Nanobody designs against a Glossina DUF4777 domain-containing protein

Target sequence (possibly one domain of the protein): MPVKVSKQIKDVVMRSLKELREPASYAVIVNHIADKTGIHPEVITMWTPRALNTFIQHGFVEKIEDKYQLAQSGRDAQASSDRS

Starting nanobody (VHH) sequence: QVQLVETGGGLVQTGGSLRLSCKASGRTFSLYNMGWFRQAPGKERDFVAKINWSGRTITYADSVKGRFTISRDNASNMVYLLMNNLKPEDTAVYYCAADRYVVTAGGLLVRKTYWGQGTQVTVSS

Predicted complex (target, then binder):
Amino acid sequence: MPVKVSKQIKDVVMRSLKELREPASYAVIVNHIADKTGIHPEVITMWTPRALNTFIQHGFVEKIEDKYQLAQSGRDAQASSDRS
Amino acid sequence: QVQLVETGGGLVQTGGSLRLSCKASGRTFSLYNMGWFRQAPGKERDFVAKINWSGRTITYADSVKGRFTISRDNASNMVYLLMNNLKPEDTAVYYCAADRYVVTAGGLLVRKTYWGQGTQVTVSS
């Protein structure tokens, strides 16, 4: 059975996307998680693709080409702050 | 699995220095976060220092900051603890530790820890 995408795993991945603040490739996300948590990439890669897909399916994350980013509502808030 | 053997302990006077070494056997040393702990007679085992798998994140107990330095050499499967300005309260058995995270089928992140047998450090006044 593949590893379940638990709340703990979702929280780890979502925190990484928020901290990166810009579109990031899969490799960048994995490295950021590893640096921040001390979890080796071999473990992170066991669940990160499915966590990202879950977020995409639920509308929290977008994938554009090879990069992942927070969905439009998060970008709209950031862009609004930048324009003033 | 990893097996750990500490060396470099001994008797030293107050103000002296020692370098502890920890040799890790096993295929995958570079996957492990490494650390040093110590246990004085009649006390609980205390954290001393740790260094993550990449070597980029290092943490010290407050009692040893500025005096002790942890380092690792992934090419030789070694972890070191350089202990300067030693004090009698540093007297303890020093243990090398290795940990890595695993994930269960249910998505629980679990830390597995492996310990060496320890090396005695005695600091005389």
């Amino acid at each position: 059975m593949p590893v379940k995408v638990s709340k703990q795993i979702k929280d780890v991945v979502m925190r990484s996307l928020k901290e990166l603040r810009e579109p990031a490739s899969y490799a960048v996300i994995v490295n950021h998680i590893a640096d921040k948590t001390g979890i080796h990439p071999e473990v992170i890669t066991m669940w990160t693709p499915r966590a990202l897909n879950t977020f995409i399916q639920h509308g929290f994350v977008e994938k554009i080409e090879d990069k992942y980013q927070l969905a439009q509502s998060g970008r709209d808030a950031q862009a609004s702050s930048d324009r003033s | 699995q990893v097996q750990l053997v500490e060396t470099g302990g001994g008797l030293v006077q107050t103000g002296g220095s020692l370098r502890l070494s920890c040799k890790a056997s096993g295929r995958t040393f570079s996957l492990y976060n490494m650390g040093w702990f110590r246990q004085a007679p009649g006390k609980e085992r205390d954290f001393v220092a740790k260094i993550n798998w990449s070597g980029r994140t290092i943490t010290y107990a407050d009692s040893v900051k500025g005096r002790f330095t942890i380092s690792r050499d992934n090419a030789s499967n070694m972890v070191y603890l350089l202990m300067n300005n030693l004090k009698p309260e540093d007297t303890a058995v020093y243990y090398c530790a290795a940990d890595r995270y695993v994930v269960t089928a249910g998505g629980l992140l679990v830390r597995k820890t492996y310990w060496g047998q320890g090396t005695q450090v005695t600091v005389s006044s």

The target site combined a hydrophobic patch (Val3, Ile39, Val43, Met46, Trp47), polar groups from Lys4 to Gln8, and a loop around Gly38 and His40 flanked by the acidic Asp35 and Glu42. The binder's CDR3 covered the patch and the polar stretch, while CDR1 and CDR2 met the loop and its flanks. Residues are numbered sequentially along each chain, without an antibody numbering scheme.

All structures and binding effects here were predicted by computer, not measured at the bench. A script chose the replacements, and each design was compared with its parent, the best binder up to that point.

Design 1. Arginine in place of Leu31 in CDR1 was a predicted winner for binding. Leucine had rested against the target's His40 and Glu42. Arginine kept those contacts and added a salt bridge to Glu42, which probably outweighed the binder's Trp53 losing contact with target Gly38. This design became the parent.

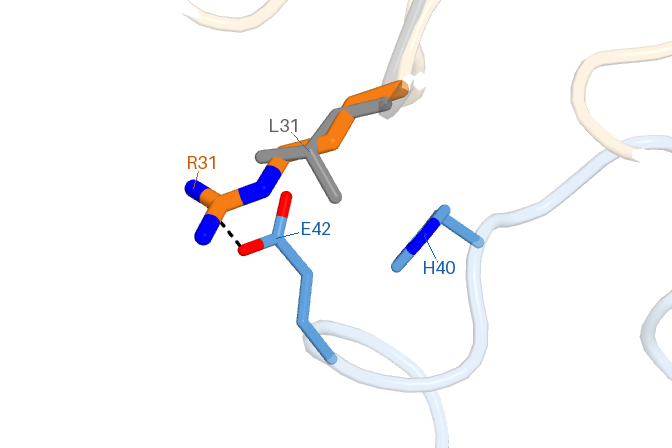
Arginine in place of Leu31 beside target His40 and Glu42, with the old side chain gray, the new one orange and target residues blue. Throughout, dashed lines are the polar contacts of just the one model drawn; the text counts only contacts that most of the models share.

Design 2. With threonine in place of Trp53 and asparagine in place of Tyr101, the binder was predicted to fall far short of the parent. Trp53 in CDR2 had covered target His40 and Pro41, and Tyr101 in CDR3 had covered target Gly38 and Ile39. No reliable complex emerged. Small polar side chains probably could not replace the broad surfaces of these rings, though the two effects could not be separated.

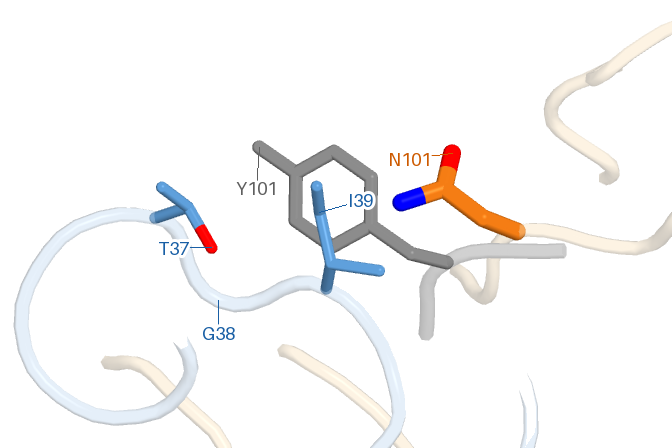
Asparagine in place of Tyr101, with target Thr37, Gly38 and Ile39.

Design 3. Leucine in place of Arg31, phenylalanine in place of Val103 and aspartate in place of Gly106, set against the parent: a large predicted advantage to the parent. Val103 had nestled among target Val3, Val43, Met46 and Trp47, while Gly106 only grazed target Lys4 and Ser6. The variant could not be placed with confidence. Crowding by phenylalanine was one plausible cause, alongside removal of the Arg31 salt bridge and of a flexible glycine.

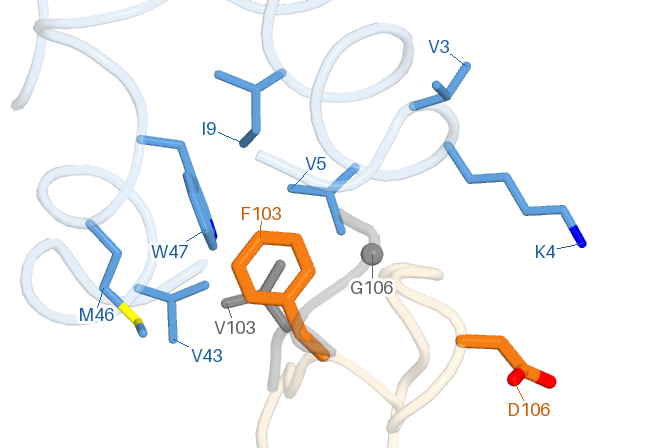
Phenylalanine in place of Val103 and aspartate in place of Gly106, with target Val3, Lys4, Val5, Ile9, Val43, Met46 and Trp47.

Design 4. Glutamine in place of Asn33, asparagine in place of Trp53 and serine in place of Leu109 lost heavily in predicted binding. Asn33 had hydrogen-bonded to the backbone of target Gly38. Leu109 had lain against target Gln8, Ile39 and Trp47, with its backbone bonded to Gln8. The variant's position was uncertain, perhaps because large hydrophobic side chains were removed while the hydrogen-bonding amide was moved outward.

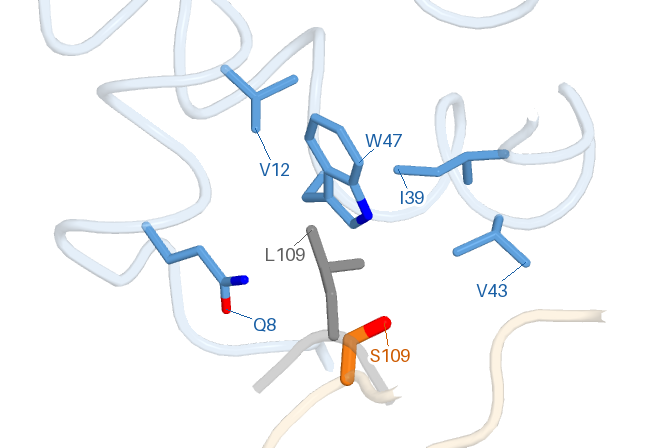
Serine in place of Leu109, overlaid on the parent's pose, with target Gln8, Val12, Ile39, Val43 and Trp47.

Design 5. The binder with asparagine in place of Leu108 underperformed the parent in the prediction. Leucine had only brushed target Gln8, whereas asparagine hydrogen-bonded to target Ser6, and the binder's Trp53 regained target Gly38. However, binder Val103 lost its packing against target Val3, Val43 and Trp47. The new bond apparently came with a shift in CDR3 that cost more than it gained.

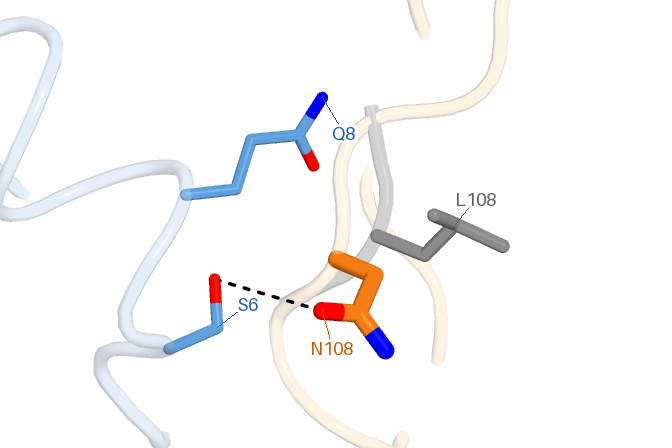
Asparagine in place of Leu108, with target Ser6 and Gln8.

Design 6. Leucine in place of Arg31, serine in place of Asn52, glycine in place of Arg100 and leucine in place of Val103, against the parent: the prediction strongly favored the parent. Both arginines had formed salt bridges with target Glu42, Val103 had occupied the hydrophobic patch, and Asn52 had made no consistent contact. No dependable binding arrangement was found. Removing both charges while enlarging residue 103 may have been too disruptive.

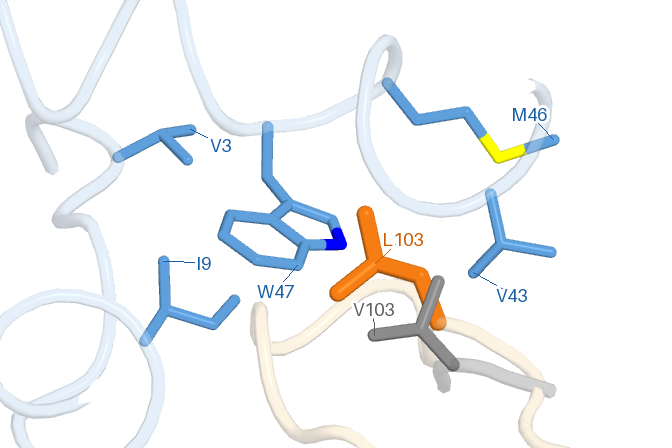
Leucine in place of Val103, with target Val3, Ile9, Val43, Met46 and Trp47.

Design 7. Phenylalanine in place of Tyr101 was a predicted loser for binding. The ring still lay on target Gly38 and Ile39, so its own contacts did not explain the decline. Binder Val103 lost contact with target Trp47, suggesting that removing the hydroxyl altered how CDR3 sat.

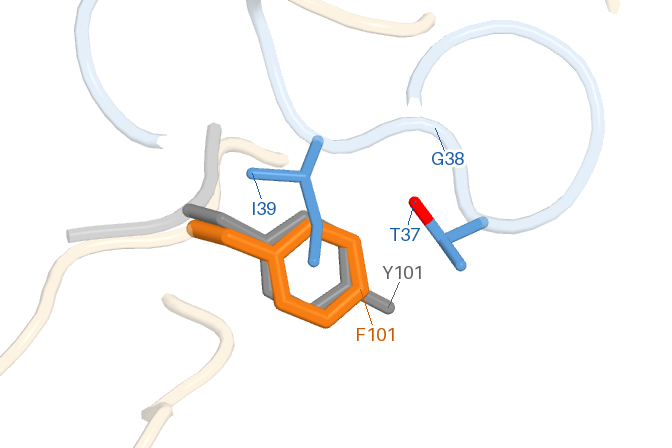
Phenylalanine in place of Tyr101, with target Thr37, Gly38 and Ile39.

Design 8. With lysine in place of Tyr101, the binder was expected to bind more weakly than the parent. Lysine kept contact with target Ile39 and hydrogen-bonded to the backbone of target Thr37, but no longer covered Gly38. A flexible charged chain seemed a poorer match for this surface than a rigid ring.

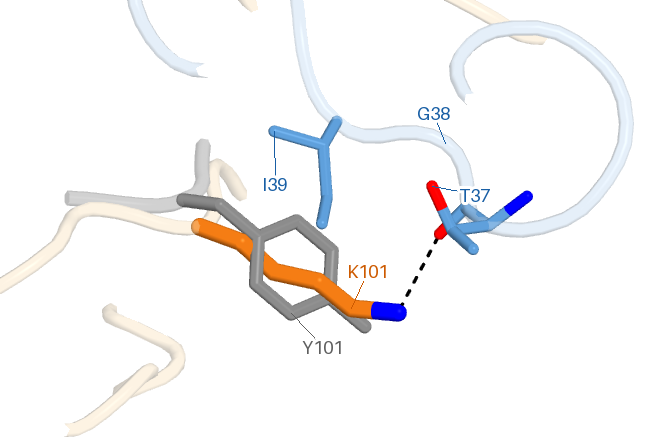
Lysine in place of Tyr101, with target Thr37, Gly38 and Ile39.

Design 9. Leucine in place of Arg31, tyrosine in place of Arg100, tryptophan in place of Tyr101 and glutamine in place of Gly106, against the parent: predicted advantage to the variant. Both salt bridges to target Glu42 disappeared, and Tyr100 found no regular partner. Trp101 lay on target Ile39 but not Gly38, and Gln106, like glycine, scarcely reached target Lys4 and Ser6. These contacts did not explain the gain, although the larger ring may have covered Ile39 better. All four replacements were carried forward.

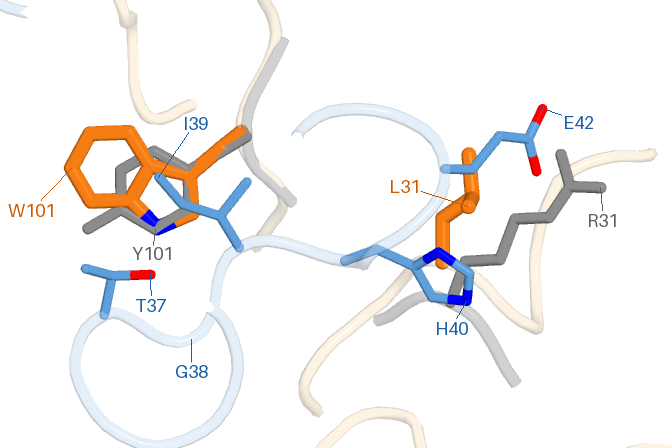
Tryptophan in place of Tyr101 and leucine in place of Arg31, with target Thr37, Gly38, Ile39, His40 and Glu42.

Design 10. Tyrosine in place of Leu31, glycine in place of Asn33 and serine in place of Trp53 brought a large predicted loss. The original residues had met the target's Gly38 backbone and the stretch from His40 to Glu42. The variant had no convincing placement, probably because glycine could not supply the side-chain hydrogen bond and serine could not match the tryptophan's surface. Tyrosine's own effect remained unknown.

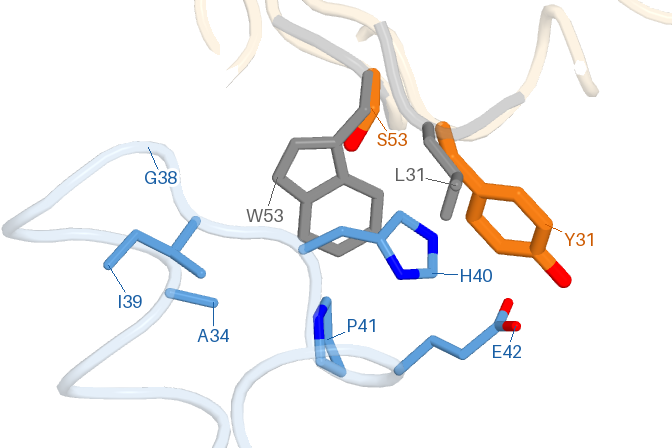
Tyrosine in place of Leu31 and serine in place of Trp53, overlaid on the parent's pose, with target Ala34, Gly38, Ile39, His40, Pro41 and Glu42.

Design 11. The binder with arginine in place of both Leu31 and Tyr100 was predicted to outbind the parent. Each arginine restored a salt bridge to target Glu42, the likely source of the gain. This became the parent. It differed from design 1 only by Trp101 and Gln106, so that pair was beneficial in the predictions.

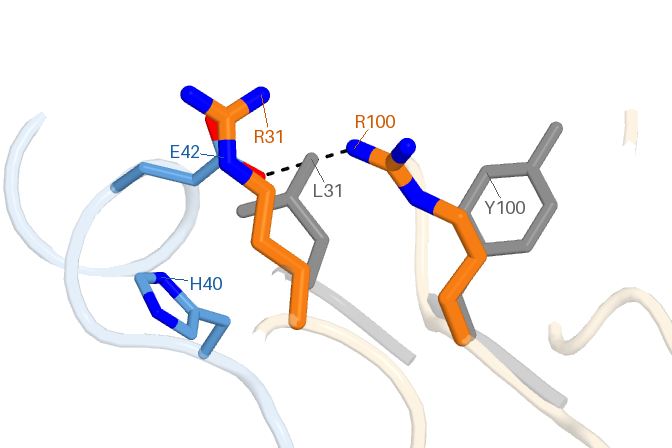
Arginine in place of Leu31 and Tyr100, with target His40 and Glu42.

Design 12. Leucine in place of Arg31 and tyrosine in place of Trp101, against the parent: computed advantage to the parent. Residue 31 kept its packing but lost its salt bridge to target Glu42. Tyrosine touched target Gly38 as well as Ile39, yet this did not compensate. Either the lost charge or the smaller ring could have been responsible.

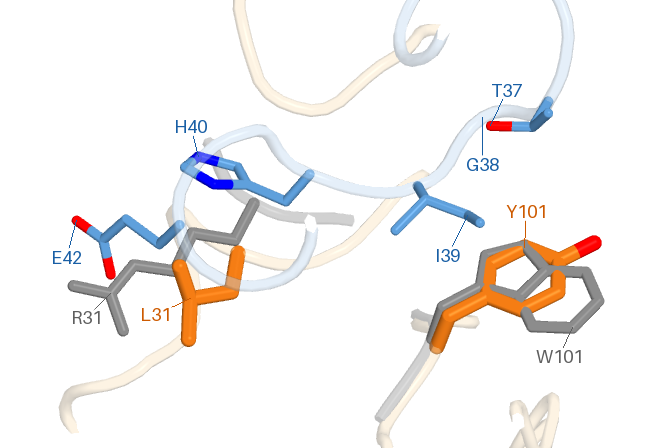
Tyrosine in place of Trp101 and leucine in place of Arg31, with target Thr37, Gly38, Ile39, His40 and Glu42.

Design 13. Serine in place of Asn33 and isoleucine in place of Leu108 lost ground in predicted binding. Asparagine had packed against target Gly38 and bonded to its backbone, whereas the shorter serine hardly reached it. Residue 108 stayed at the fringe of target Gln8, making the lost hydrogen bond the likelier cause.

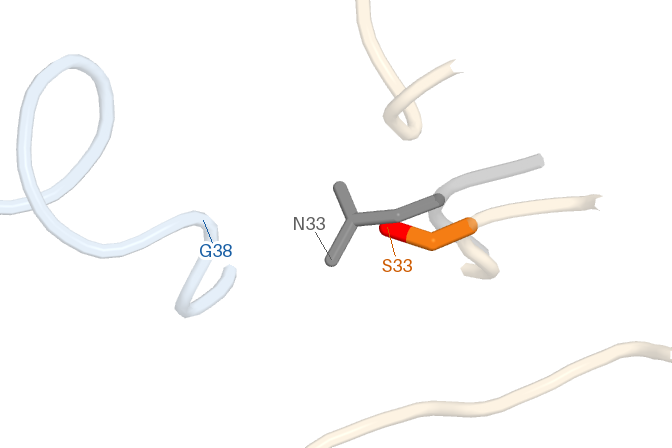
Serine in place of Asn33, with target Gly38.

Design 14. With leucine in place of both Arg31 and Val103, and glutamate in place of Leu108, the binder lagged far behind the parent in modelled binding. Leu103 kept target Met46 and Trp47 but lost Val3 and Val43, and the backbone hydrogen bond between binder Ala105 and target Lys4 broke. The salt bridge from residue 31 also went, while Glu108 only skimmed target Gln8. The longer side chain at 103 may have displaced CDR3, though it was not tested alone.

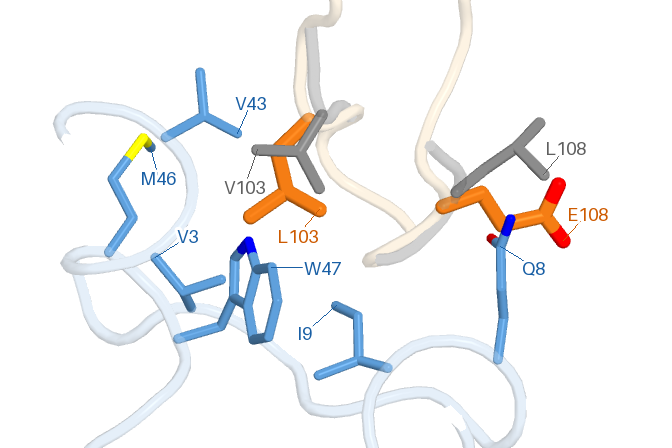
Leucine in place of Val103 and glutamate in place of Leu108, with target Val3, Gln8, Ile9, Val43, Met46 and Trp47.

Design 15. Arginine in place of Trp53 and threonine in place of Leu109, against the parent: a wide predicted margin for the parent. Trp53 had spanned target Ala34, Gly38, His40 and Pro41, and Leu109 had reached target Gln8, Ile39 and Trp47. No trustworthy complex was obtained. Charged or small polar side chains probably suited these largely nonpolar contacts poorly.

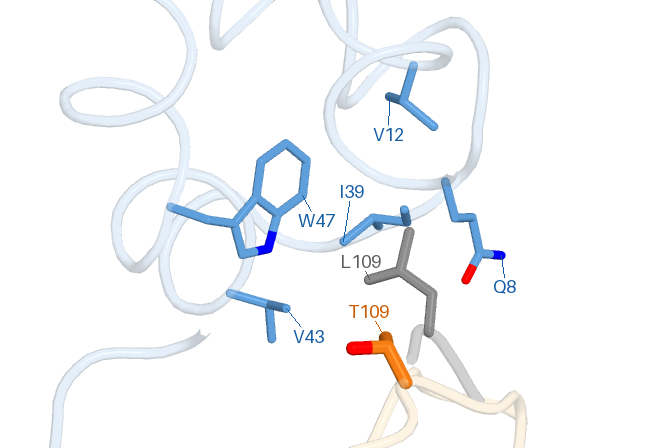
Threonine in place of Leu109, overlaid on the parent's pose, with target Gln8, Val12, Ile39, Val43 and Trp47.

Design 16. Leucine in place of both Arg31 and Asn52, with isoleucine in place of Val110, came out a predicted winner. Asn52 had only grazed target Asp35, whereas leucine packed against target Gly38, whose lack of a side chain leaves the backbone accessible. Residue 31 gave up its salt bridge, and residue 110 had no lasting target contact before or after. The new packing was the most visible explanation, but was not isolated. All three replacements were kept.

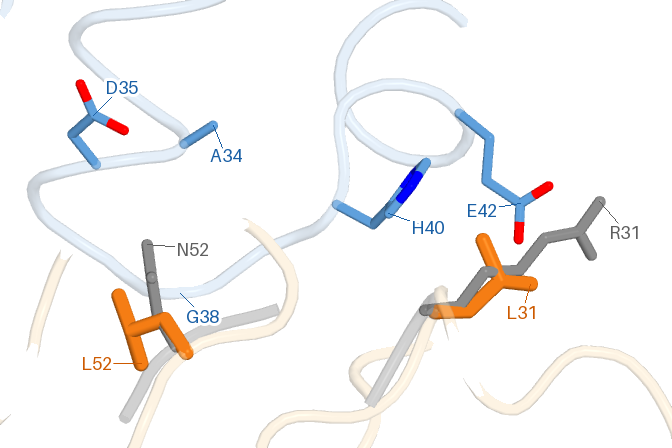
Leucine in place of Arg31 and Asn52, with target Ala34, Asp35, Gly38, His40 and Glu42.

Design 17. The binder with leucine in place of Asn33 and phenylalanine in place of Leu52 was predicted to trail the parent. Phe52 still lay on target Gly38, and binder Trp53 gained contact with target Gly38 and Ile39. Leu33, however, could not hydrogen-bond to the Gly38 backbone and made little contact, which probably outweighed the added packing.

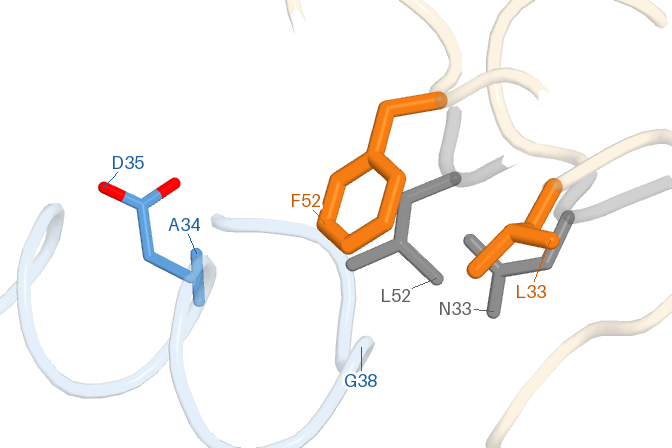
Phenylalanine in place of Leu52 and leucine in place of Asn33, with target Ala34, Asp35 and Gly38.

Design 16 was the best overall, with a confidently modelled interface and far better predicted binding than the start. It differed from the starting nanobody by Leu52, Trp101, Gln106 and Ile110.

Final sequence: QVQLVETGGGLVQTGGSLRLSCKASGRTFSLYNMGWFRQAPGKERDFVAKILWSGRTITYADSVKGRFTISRDNASNMVYLLMNNLKPEDTAVYYCAADRWVVTAQGLLIRKTYWGQGTQVTVSS

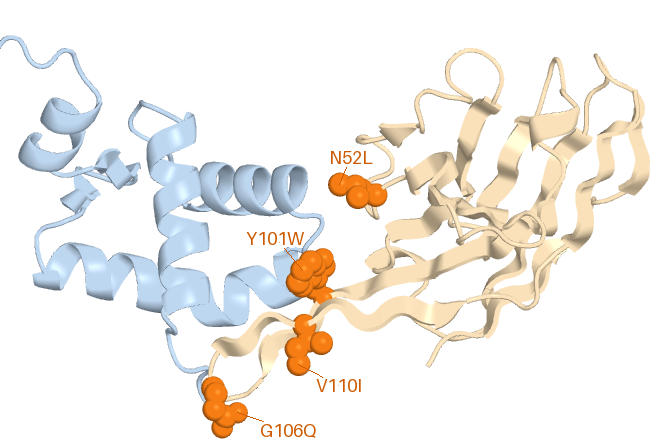
The final complex, with the target pale blue, the binder pale orange and side chains that differ from the start as orange spheres.

For the target's hydrophobic patch, the predictions favored a compact valine at binder position 103 and leucine at 109. Around the target's Gly38 loop, they favored binder Asn33 for its hydrogen bond to the backbone and Trp53 for broad packing, with Leu52 and Trp101 each arriving as part of an improved combination. The best design paired binder Arg56 with target Asp35 and binder Arg100 with target Glu42; arginine at 31 helped when tested alone but was not essential. The backbone of binder residues 105, 107 and 109 hydrogen-bonded to target Lys4, Ser6 and Gln8.

The predictions argued against larger residues at 103, polar or charged replacements at 53 and 109, and giving up Asn33, although these were tested only in combinations. Phenylalanine or lysine at 101 and asparagine at 108 were each unfavorable alone. A new hydrogen bond was a poor trade in these models when it came at the cost of existing packing.